The target is a bacterial PPM-type phosphatase domain-containing protein.

Target sequence: MNNTYCDGMWARFLSSQCLRDDFKSGPKSSDLKDIFNFASSSTESAEDFERRFPVIAHIDLYGHTAVDGYSYIRLVENELPEIRKLAEEGRETDIVKQIDDLMRFIELGVNNVDGDVILLVFDGM

Starting nanobody, numbered sequentially along the chain: QVQLAESGGGLVQAGGSLRLSCAASGRTDNLYSQGWFRQAPGKERDFVAGIMLYNGRTYYADSVKGRFTITRDNYKNTLYLQMDSLKPEDTAVYYCKGVILDEEAGVLRAVWGQGTLVTVSS

All structures and binding outcomes here are computed predictions, not measurements.

## Positions 106 and 108

What happens when the binder's CDR3 takes G to S at position 106 and L to D at position 108? Predicted affinity decreases sharply, and the starting design remains the incumbent.

Originally, binder G106 and L108 form backbone hydrogen bonds with target G69 and I118 respectively, and the leucine rests against target G69 and Y72. The variant cannot be placed reliably, so its contacts are unknown. Burying a charge may be costly, but the serine could also contribute.

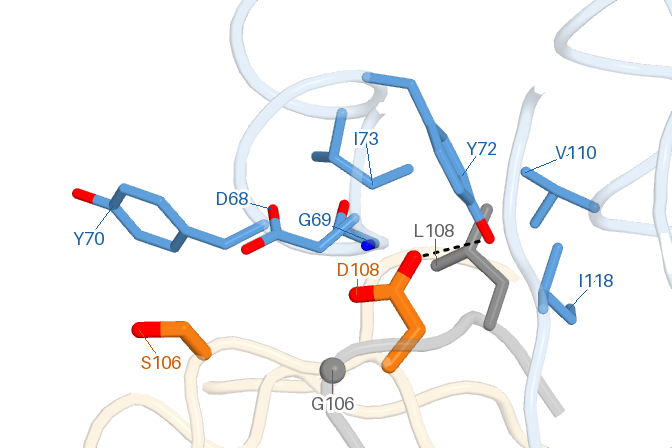
L to D at position 108 and G to S at position 106 near target G69, Y72 and I118, with old side chains gray, new ones orange and target residues blue. These views use one predicted model apiece and draw its polar contacts as dashes; the discussion ignores those that don't recur across predictions.

## Positions 101 and 108

How does CDR3 fare with L to H at position 101 and L to V at position 108? This variant is predicted to bind more weakly.

The histidine keeps the leucine's contacts with target G69, Y70 and I73, adding a hydrogen bond to the Y70 backbone. The valine touches target Y72 and I118 but no longer reaches G69. Either a more polar residue or a shorter one might fit this largely nonpolar patch less well.

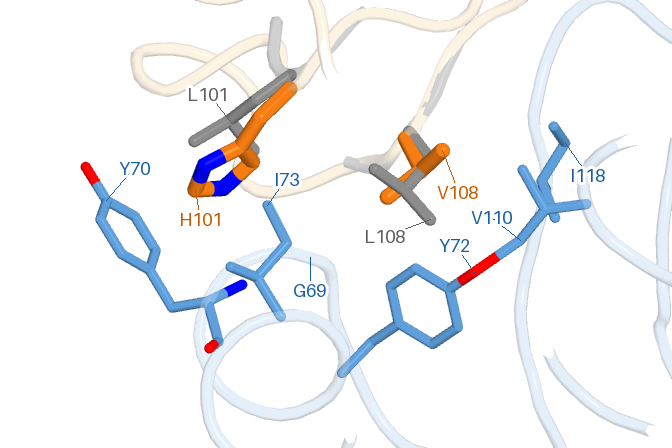
L to V at position 108 and L to H at position 101, with target G69, Y70, Y72 and I73.

## Position 54

Does Y to F at position 54, which removes a hydroxyl from CDR2, make a difference? Predicted affinity increases, and the variant becomes the incumbent.

Both rings lie against target E77, but only tyrosine hydrogen bonds to target E107. Losing a bond does not explain the gain, though it suggests this one is dispensable.

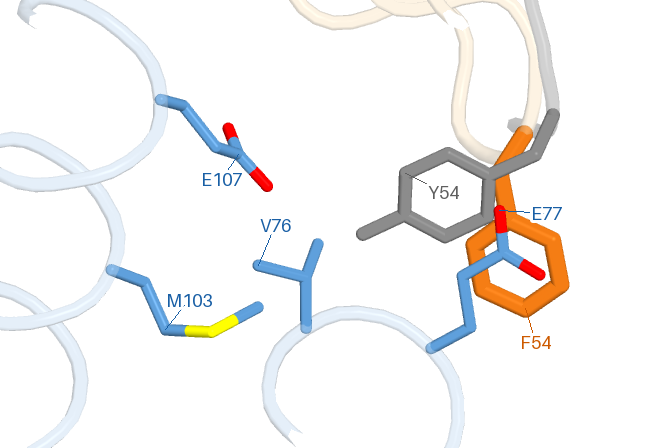
Y to F at position 54, beside target V76, E77 and E107.

## Positions 33 and 106

What about S to L at position 33 in CDR1, with G to Q at position 106 in CDR3? The pair scores below the incumbent.

Binder residue 33 trades a hydrogen bond to target N111 for packing against V110 and N111. The glutamine keeps the backbone bond to target G69, but nearby binder E103 loses its bond to target Y70. Either lost bond could matter.

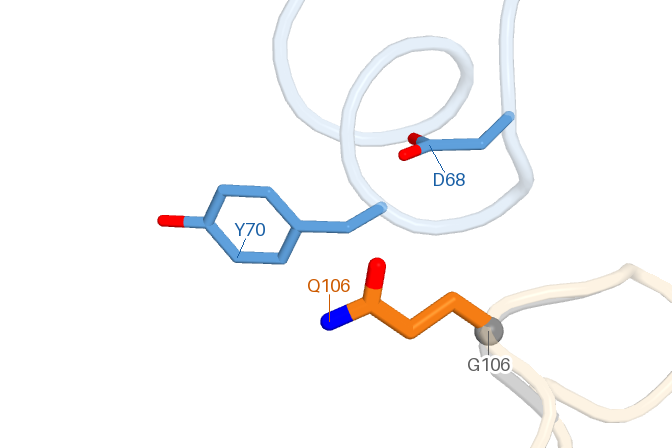
G to Q at position 106, near target D68 and Y70.

## Positions 54 and 109

What follows from F to Y at position 54 together with R to V at position 109 in CDR3? The calculation strongly disfavors the combination.

The restored tyrosine touches target V76 and E77 and regains its bond to E107. Binder R109 lies along target D116, whereas valine only grazes D116 and V117. Removing a long, positive side chain beside an aspartate plausibly adds to the cost of undoing the earlier change.

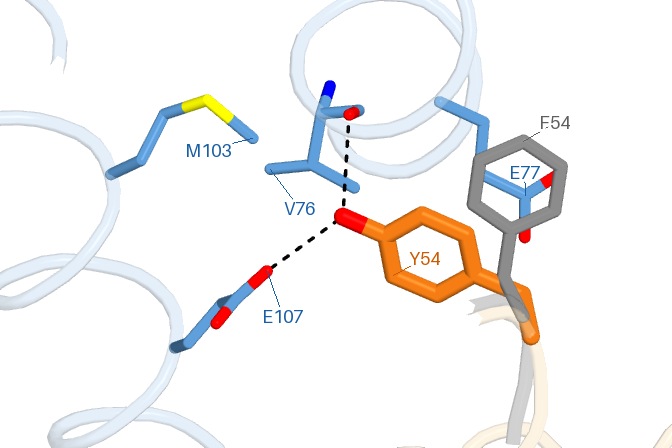
F to Y at position 54, with target V76, E77 and E107.

## Positions 32 and 110

How does the binder respond to Y to R at position 32 in CDR1 and A to S at position 110 in CDR3? It is predicted to bind more tightly, and both changes join F54 in the new incumbent.

Like the tyrosine, R32 leans on target I73, but it turns a simple contact with E77 into a salt bridge. Where the alanine only brushes a target loop, S110 hydrogen bonds to the G115 backbone and pairs its own backbone with that of D116. Binder F54 and L108 also gain contact with target V76 and I118 respectively. Both changes look useful, and their contributions cannot be separated.

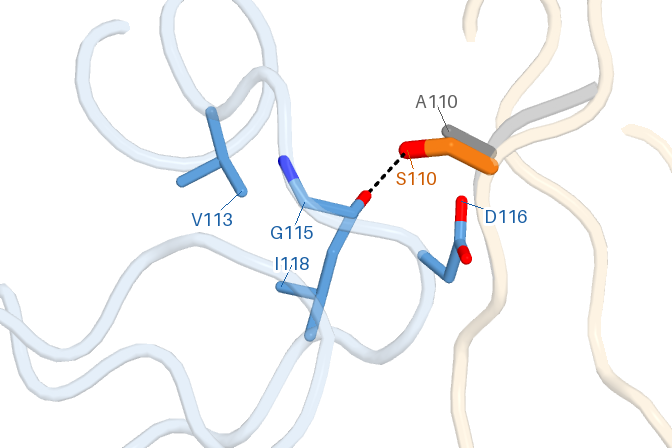
A to S at position 110, beside target G115, D116 and I118.

## Position 52

What does M to L at position 52, a swap of nonpolar residues in CDR2, do? It is predicted to weaken binding greatly.

Either residue touches target E107, but with leucine the binder's N55, R57 and Y59 all lose their polar bonds to that glutamate. A branched side chain may leave its neighbors less room than flexible methionine does.

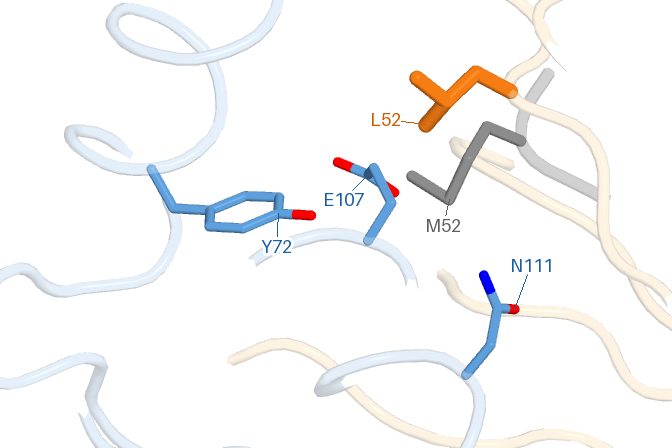
M to L at position 52, near target E107 and N111.

## Positions 34 and 57

What if CDR1 takes Q to Y at position 34 while CDR2 takes R to W at position 57? The variant scores far below the incumbent.

Binder residue 34 hardly reaches target N111 in either form. The tryptophan settles against target D100 and M103, giving up the arginine's salt bridge to E107, and binder N55 and Y59 lose their bonds to E107 too. That disruption is the likelier cause, although neither change is tested alone.

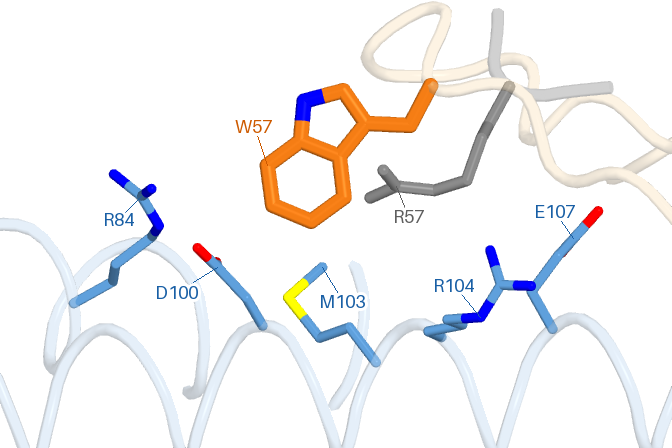
R to W at position 57, with target D100, M103 and E107.

## Positions 103 and 110

Where do E to G at position 103 and S to E at position 110, both in CDR3, leave the design? Predicted affinity decreases steeply.

In the incumbent, binder E103 contacts target Y70, and S110 bonds to the backbone of target G115 and D116. The variant has no dependable modelled placement. Glycine might loosen CDR3, or the new glutamate might be repelled by target D114 and D116.

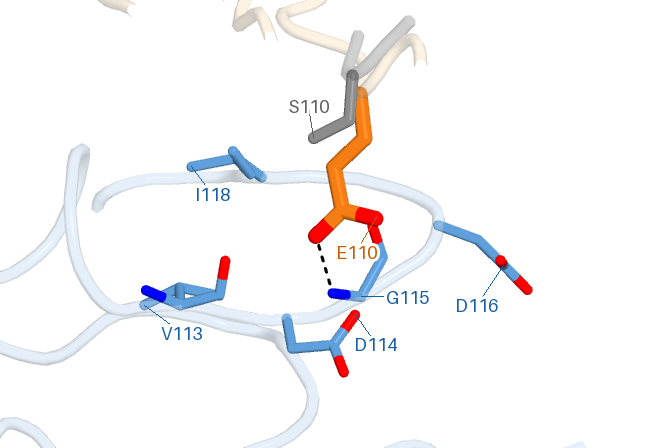
S to E at position 110, near target D114, G115 and D116.

## Histidine at position 32

What is the effect of R to H at position 32? The change is disfavored by the calculation.

Histidine preserves the contact with target I73, but the salt bridge to E77 becomes a hydrogen bond. Since histidine is shorter and mostly neutral, this suggests that arginine's charge or reach matters.

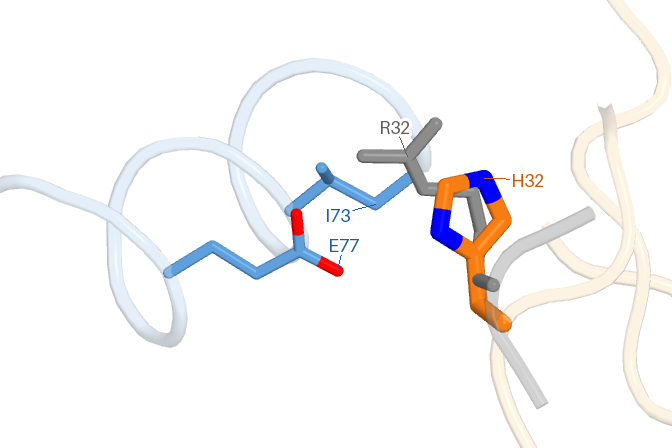
R to H at position 32, beside target I73 and E77.

## Positions 101 and 110

How do L to V at position 101 and S to H at position 110 play out in CDR3? The variant is predicted to bind much more weakly.

The valine keeps target G69 and I73 but loses Y70. The histidine bonds to the backbone of target V110 and G115 and touches I118, while the backbone bond to D116 disappears. The whole binder shifts, breaking its salt bridges from R45 to target D114 and from R57 to target E107. Extra bulk at 110 may drive that movement, though the shorter residue at 101 could share the blame.

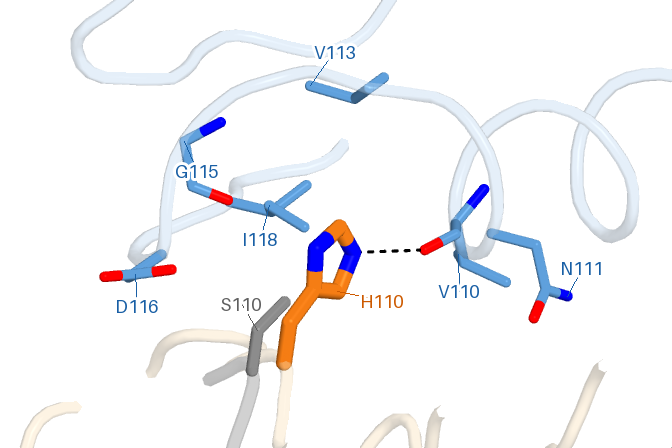
S to H at position 110, with target V110, G115, D116 and I118.

## Asparagine at position 32

How does R to N at position 32 compare with the incumbent? It scores far lower.

Asparagine still meets target I73 but makes no bond to E77, and binder F54 loses contact with target V76. Arginine, histidine and asparagine thus rank in the order of their E77 interactions: salt bridge, hydrogen bond, neither. Engaging that glutamate appears to be this position's main job.

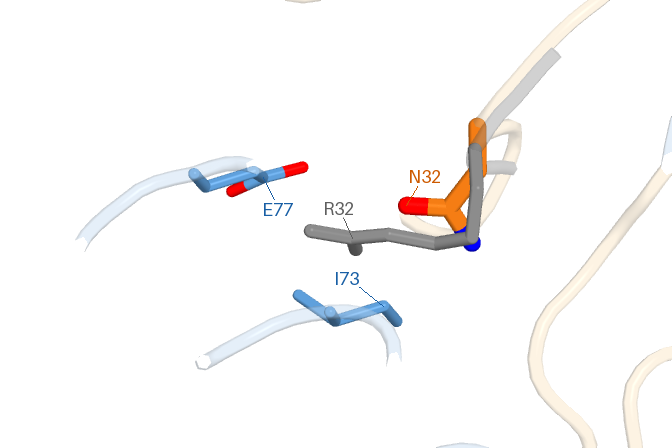
R to N at position 32, near target I73 and E77.

## Positions 50 and 108

What comes of G to R at position 50 in CDR2, combined with L to D at position 108? Together they are predicted to weaken binding severely.

Binder G50 sits just within reach of target N111, while binder L108 nestles among target G69, Y72 and I118. No trustworthy arrangement emerges for the variant. Both designs carrying D108 behave this way, casting suspicion on the aspartate, but arginine may also be too large for the glycine's space.

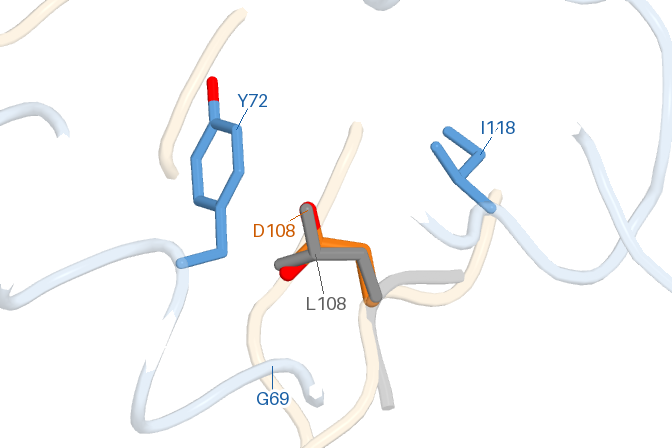
L to D at position 108 beside target G69, Y72 and I118, with the variant superimposed on the earlier design's pose.

## Position 59

Does Y to K at position 59 in CDR2 alter the prediction? Yes, predicted affinity decreases.

The tyrosine hydrogen bonds to target E107 and lies against both E107 and the target's own L108. Lysine keeps only the leucine contact and, despite its charge, forms no salt bridge with E107. Binder R45 also loses its bridge to target D114. The ring may position a polar group better than a flexible chain can.

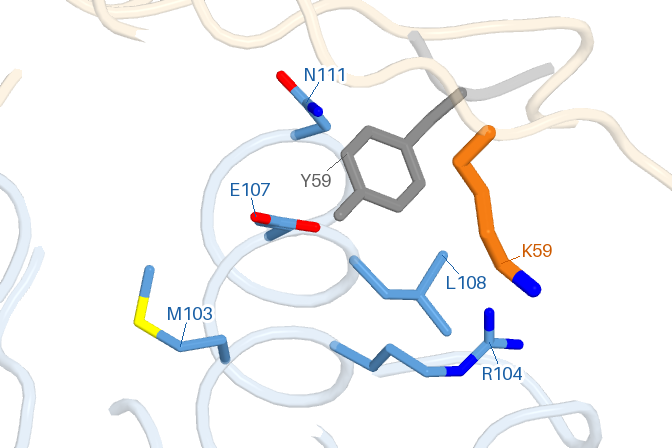
Y to K at position 59, with target E107 and L108.

## Position 54 alongside R32 and S110

With R32 and S110 in place, what does F to Y at position 54 do alone? Predicted affinity is essentially unchanged, and the incumbent keeps F54.

Both rings contact target V76 and E77. Tyrosine adds hydrogen bonds to the V76 backbone and E107, while binder N55 loses its bond to E107, so gains and losses may cancel. Phenylalanine's earlier advantage seems to depend on the surrounding sequence.

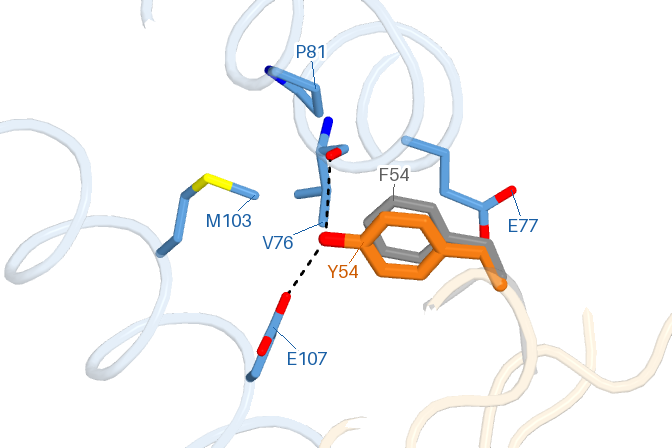
F to Y at position 54, among target V76, E77, P81 and E107.

## Phenylalanine at position 108

What does an aromatic ring bring, through L to F at position 108? The variant is strongly disfavored by the calculation.

Phenylalanine retains target Y72 and I118, including the backbone bond, but loses G69. Binder V99 parts from target I118, F54 from target V76, and R45 loses its salt bridge to target D114. The ring may be bulky enough to unsettle the wider interface.

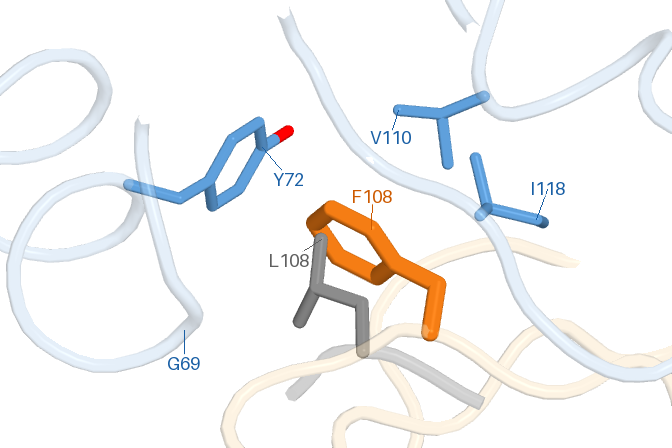
L to F at position 108, near target G69, Y72 and I118.

## Methionine at position 108

And what of L to M at position 108? This variant is predicted to bind more weakly.

Methionine reproduces the leucine's contacts with target G69, Y72 and I118, backbone bond included, so the contacts do not explain the loss. Leucine's shape or lower flexibility may suit the site better.

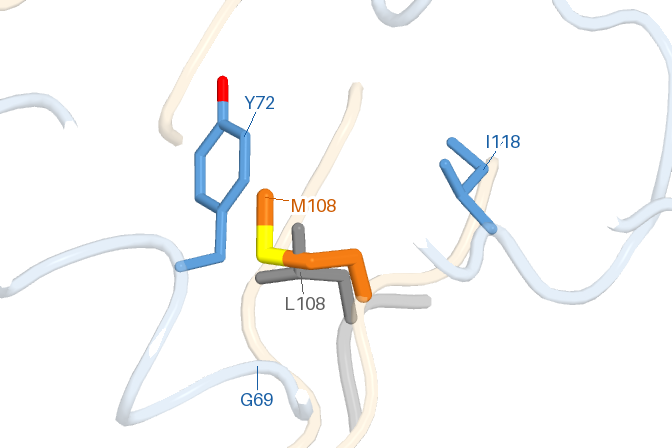
L to M at position 108, beside target G69, Y72 and I118.

## What this target wants

The best design overall carries Y to R at position 32, Y to F at position 54 and A to S at position 110. It scores far above the starting nanobody, and its interface is modelled with confidence.

Final sequence: QVQLAESGGGLVQAGGSLRLSCAASGRTDNLRSQGWFRQAPGKERDFVAGIMLFNGRTYYADSVKGRFTITRDNYKNTLYLQMDSLKPEDTAVYYCKGVILDEEAGVLRSVWGQGTLVTVSS

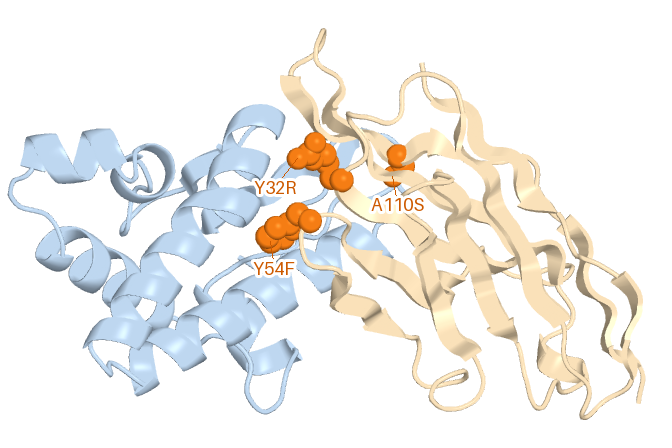
The final complex, with the target pale blue, the binder pale orange and side chains that differ from the start as orange spheres.

The predictions favor meeting the target's acidic residues with arginine: binder R32 at target E77, R57 at E107 and framework R45 at D114. Around target E107, they favor keeping binder M52, N55, R57 and Y59 together, since even leucine at 52 disrupts the modelled network. Binder position 54 accepts either aromatic tried, with phenylalanine equal or better.

In CDR3, the predictions favor leucine at 108 against target G69, Y72 and I118, ahead of methionine and well ahead of phenylalanine. Leucine at 101 and a small hydrogen-bonding serine at 110 also look suitable, though that evidence comes from paired changes. Binder K97, V99, F37, F47 and W112 support the modelled interface but, like R45 and N55, are never varied.

The changes to avoid, by these predictions, are those that give up a salt bridge or disturb the bonds around target E107, and probably those that put an acidic or bulky side chain at binder position 108 or 110.